# Mutating a minibinder against a Nitratifractor PH domain-containing protein

The target is a PH domain-containing protein from Nitratifractor, possibly a single domain of it. The site is mostly helical, combining nonpolar patches with several lysines and arginines.

Target sequence: MIRRLKDKTLSRGLALALNSRIEKYGRILDLQLDSRNKRLELELLLNGETDPLQVQIENYEVREEAGHWYLLAKELKSSREWIDTLAREYLSQRPLEIPERYARMLKMVI

Starting minibinder, 71 residues: SDLEEFKEMFRVFAEDPSVRRQAARNGNVVDGEAYAQLFEERWEASGDDSPEELERIFEEVFDEFEAKVRS

Binder helix 1 lies against target K6, T9, L10 and M105, helix 4 runs from target L5 to L16, and helix 2 reaches target A17 through E23. All structures and binding effects here are computed, not measured. Each variant is compared with the parent sequence, the best design up to that point.

## 1. E5R

E5R is strongly disfavored by the calculation. Binder E5, in helix 1, forms a salt bridge with target K6 and packs against M108. The variant has no reliable docked pose, plausibly because arginine turns attraction to that lysine into repulsion.

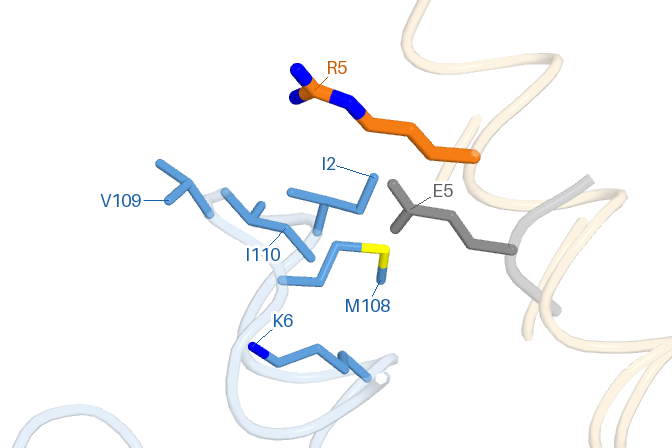
E5R near target K6 and M108, with the old side chain gray, the new one orange and target residues blue. These views use one predicted model apiece and draw its polar contacts as dashes; the text follows the consensus of the predictions, so the two can differ.

## 2. D16F

D16F is predicted to diminish binding. This binder loop aspartate pairs with target R21 and R101 and hydrogen-bonds to Y102. Phenylalanine instead rests against target A17, I98, P99 and Y102, and the added nonpolar contact apparently cannot repay the lost polar bonds.

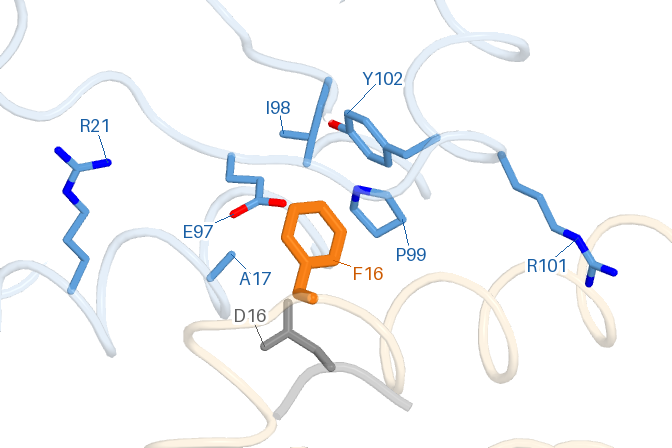
D16F among target A17, R21, I98, P99, R101 and Y102.

## 3. F62Y

With F62Y, the modelled interaction gets weaker. Binder F62, in helix 4, lies over target R12 and G13. Tyrosine hydrogen-bonds to their backbone but stops packing on G13, while binder helix 1 loses contacts with target M105 and M108. The hydroxyl may disturb a close fit over the glycine.

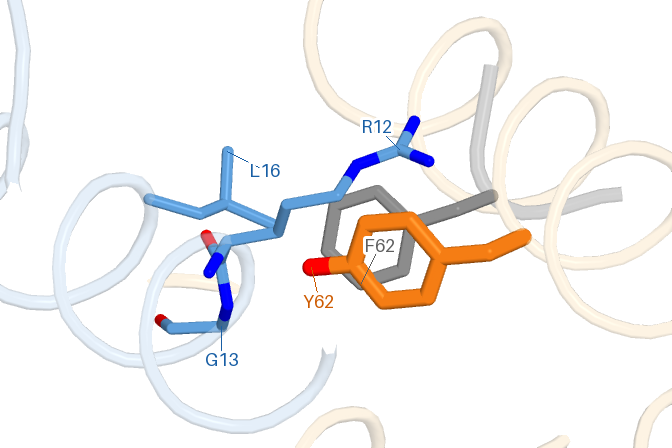
F62Y beside target R12, G13 and L16.

## 4. F65M

F65M comes out far behind in the prediction. Binder F65, in helix 4, touches target L16, and with methionine no dependable complex emerges. Since both side chains are nonpolar, the ring's size and rigidity may be what matters.

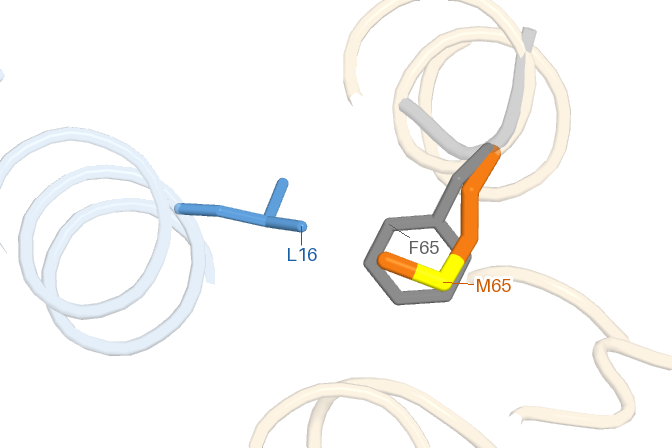
F65M near target L16, with the variant laid onto the parent's pose.

## 5. E55R

Predicted binding is reduced by E55R. Both side chains at this helix 4 position pack against target L5, but glutamate forms a salt bridge with target K8, whereas arginine puts a positive charge beside it. Repulsion is the likely cost.

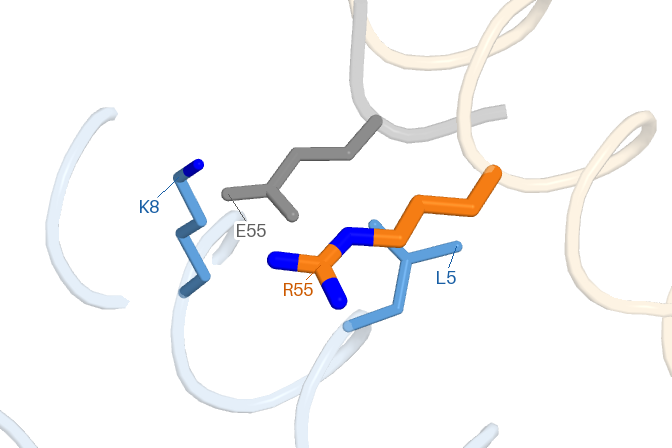
E55R next to target L5 and K8.

## 6. D2E/F62S/E66I

The calculation heavily disfavors D2E/F62S/E66I. In the parent sequence, binder D2 meets target I2 and K6, F62 covers target G13, and E66 pairs with target R12. The variant cannot be placed with confidence. Losing the ring or the charge could be responsible, but the mutations are not separated.

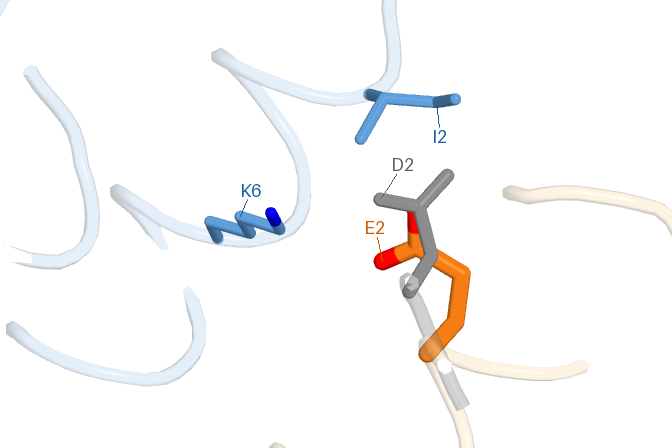
D2E beside target I2 and K6.

## 7. L54F

L54F is predicted to boost binding. Leucine at this helix 4 position touches target L5, while phenylalanine reaches I2 as well. Fuller coverage of that nonpolar patch seems to outweigh the salt bridges lost from binder D2 to target K6 and from binder E55 to target K8. L54F enters the parent sequence.

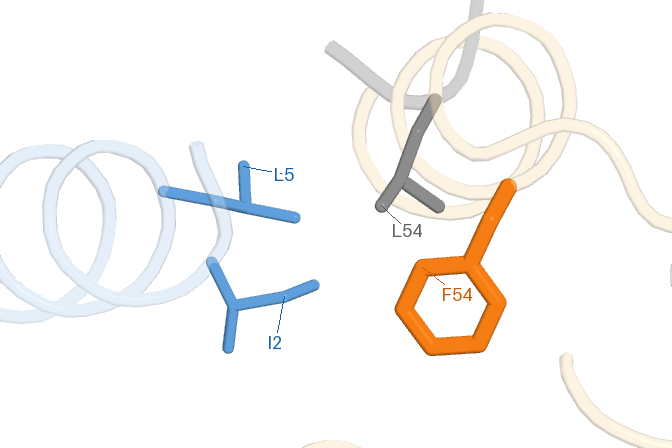
L54F against target I2 and L5.

## 8. D63T

D63T leaves predicted binding essentially unchanged. In helix 4, the binder's salt bridge to target R12 becomes a hydrogen bond, suggesting that a neutral polar group suffices here. The parent sequence keeps D63.

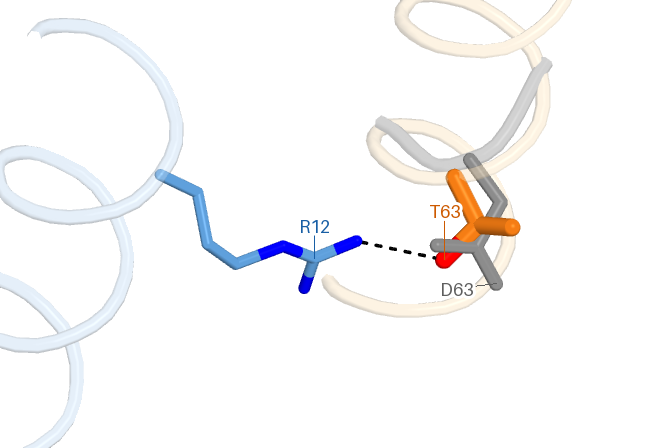
D63T next to target R12.

## 9. F65E

The modelled interaction gets much weaker with F65E. In the current parent sequence, binder F65 only grazes target L16, and glutamate makes no lasting target contact. Binder F13 also loses target L10 and M105. Together with F65M, this suggests the ring supports the binder's own packing, since its direct contact hardly explains such losses.

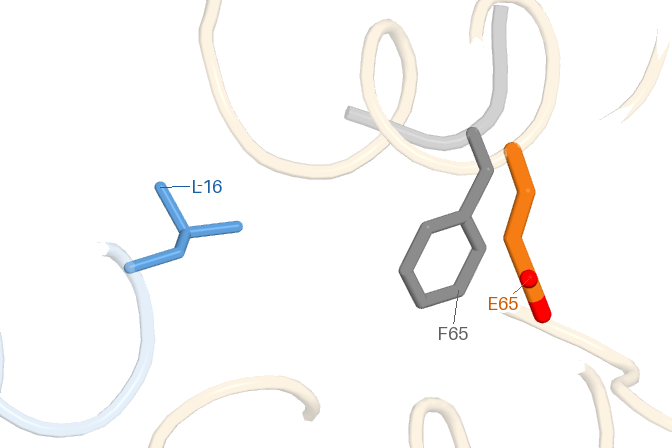
F65E near target L16.

## 10. E8S/D16V/S18N

E8S/D16V/S18N falls far behind in the prediction. Binder position 8 barely reaches the target in either form. Valine at 16 packs against target R101 and M105 but gives up the hydrogen bond to Y102, which binder N18 now makes. The result echoes D16F, although no single mutation can be blamed.

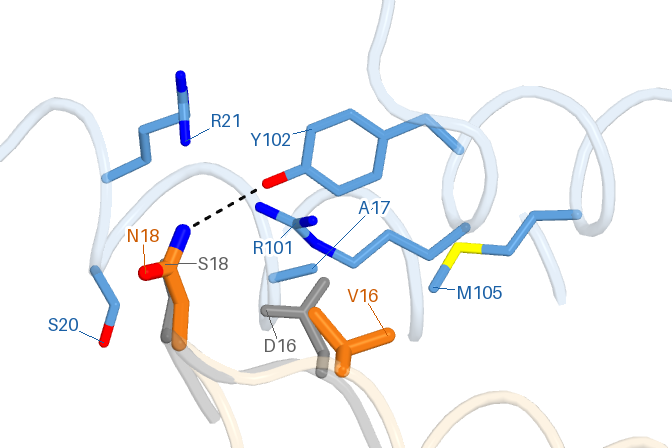
S18N and D16V near target S20, R21, R101, Y102 and M105.

## 11. E15D

The calculation is about indifferent to E15D. Both acidic side chains at this helix 1 position only brush target R101, so shortening probably alters little. The parent sequence stays as it is.

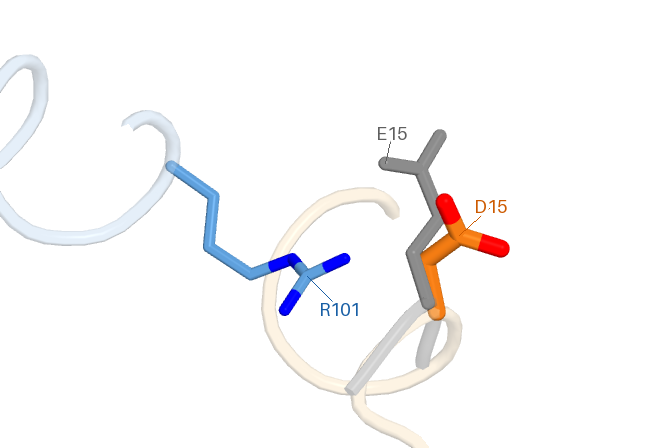
E15D near target R101.

## 12. E15D/F58N/R70L

E15D/F58N/R70L is favored by the calculation. In helix 4, binder F58 packs against target L5 and T9, whereas asparagine hydrogen-bonds to T9. Leucine at 70 keeps arginine's contact with target L16, offering it a fully nonpolar partner. Binder D15 remains marginal to target R101.

Since E15D alone is neutral, the gain probably involves F58N, R70L or both. All three mutations are carried forward.

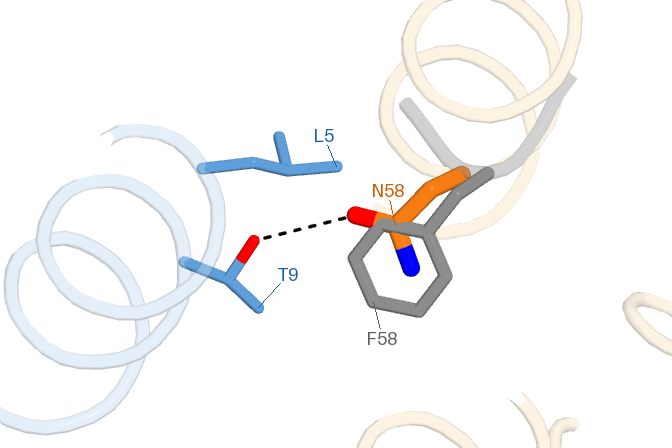
F58N beside target L5 and T9.

## 13. V12W

Predicted binding is reduced with V12W. Binder V12, in helix 1, nestles against target R101, Y102 and M105. Tryptophan packs on R104, M105 and M108 instead, and neighboring binder F13 also loses target Y102. The indole may be too bulky for the valine's niche.

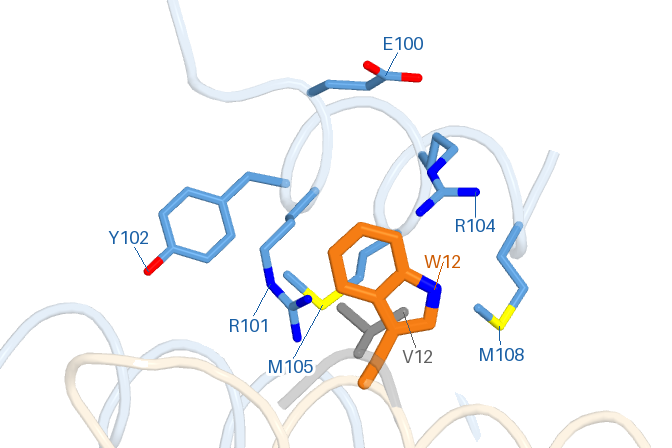
V12W among target R101, Y102, R104, M105 and M108.

## 14. Q22E

Q22E comes out ahead in the prediction. Binder Q22, in helix 2, scarcely contacts target S20 and E23, and glutamate sits near the like charge of E23, so local contacts do not explain the gain. Elsewhere, binder D15 gains a salt bridge to target R101 and binder M9 packs on target M105, hinting at an indirect effect. Q22E joins the parent sequence.

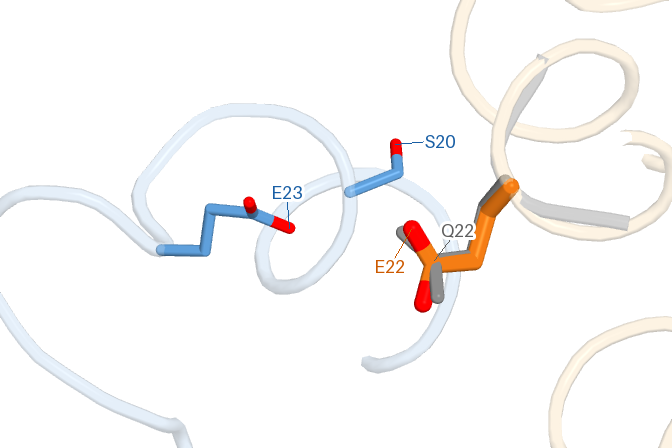
Q22E near target S20 and E23.

## 15. D2W/V12I/F62W

The modelled interaction weakens with D2W/V12I/F62W. Binder W2 retains target I2, and I12 adds target R101 to the valine's contacts. Binder W62 still covers target T9, R12 and G13 but loses L16, and the salt bridge from binder D15 to target R101 disappears. As with F62Y, a larger ring may fit poorly, though its effect is not isolated.

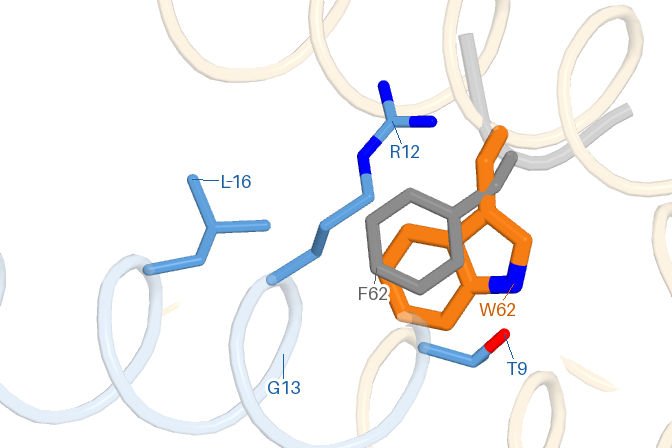
F62W over target T9, R12, G13 and L16.

## 16. F6M/P51E/D63T

F6M/P51E/D63T is disfavored by the calculation. Methionine at binder position 6, in helix 1, keeps target L5, K6 and T9 but loses I2. Binder E51 touches target M1 as proline does, and T63 again hydrogen-bonds to target R12. D63T is neutral in an earlier parent sequence, so F6M or P51E is the likelier cause.

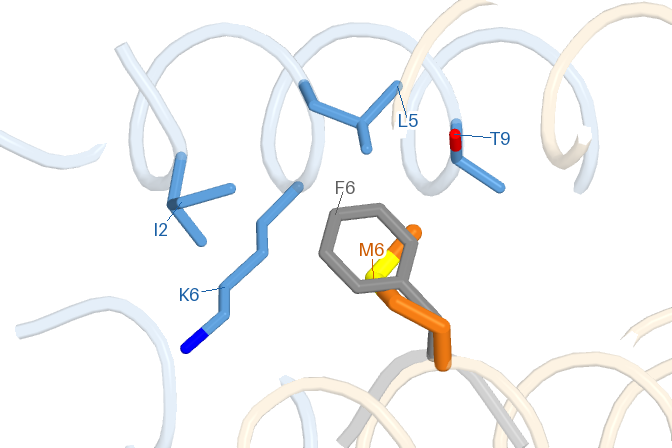
F6M among target I2, L5, K6 and T9.

## The resulting design

The best design overall is variant 14, carrying E15D/Q22E/L54F/F58N/R70L. Its predicted binding is greatly improved over the start, and its interface is modelled with confidence.

Final sequence: SDLEEFKEMFRVFADDPSVRREAARNGNVVDGEAYAQLFEERWEASGDDSPEEFERINEEVFDEFEAKVLS

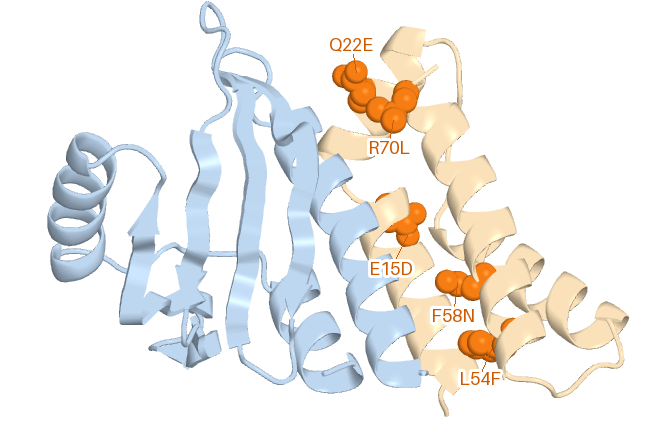
The final complex, with the target pale blue, the binder pale orange and side chains that differ from the start as orange spheres.

## What this target wants from a binder

The predictions favor a nonpolar core on binder helices 1 and 4. Binder F6 and F54 cover target I2 and L5, with phenylalanine preferred over leucine at 54. Binder M9, V12 and F13 fill the surface around target L10, Y102 and M105, while F62 lies over G13. Binder F65 appears important despite its modest contact with target L16.

Around that core, the calculation favors acidic side chains facing the target's basic ones: binder E5 near K6, E55 near K8, and D16 near R21 and Y102. Binder position 63 accepts aspartate or threonine opposite target R12. Binder N58 at target T9 and L70 at target L16 are supported only in combination, and E22 is favored for unclear reasons.

The predictions argue against arginine at binder positions 5 and 55, phenylalanine at 16, tryptophan at 12, tyrosine at 62, and methionine or glutamate at 65.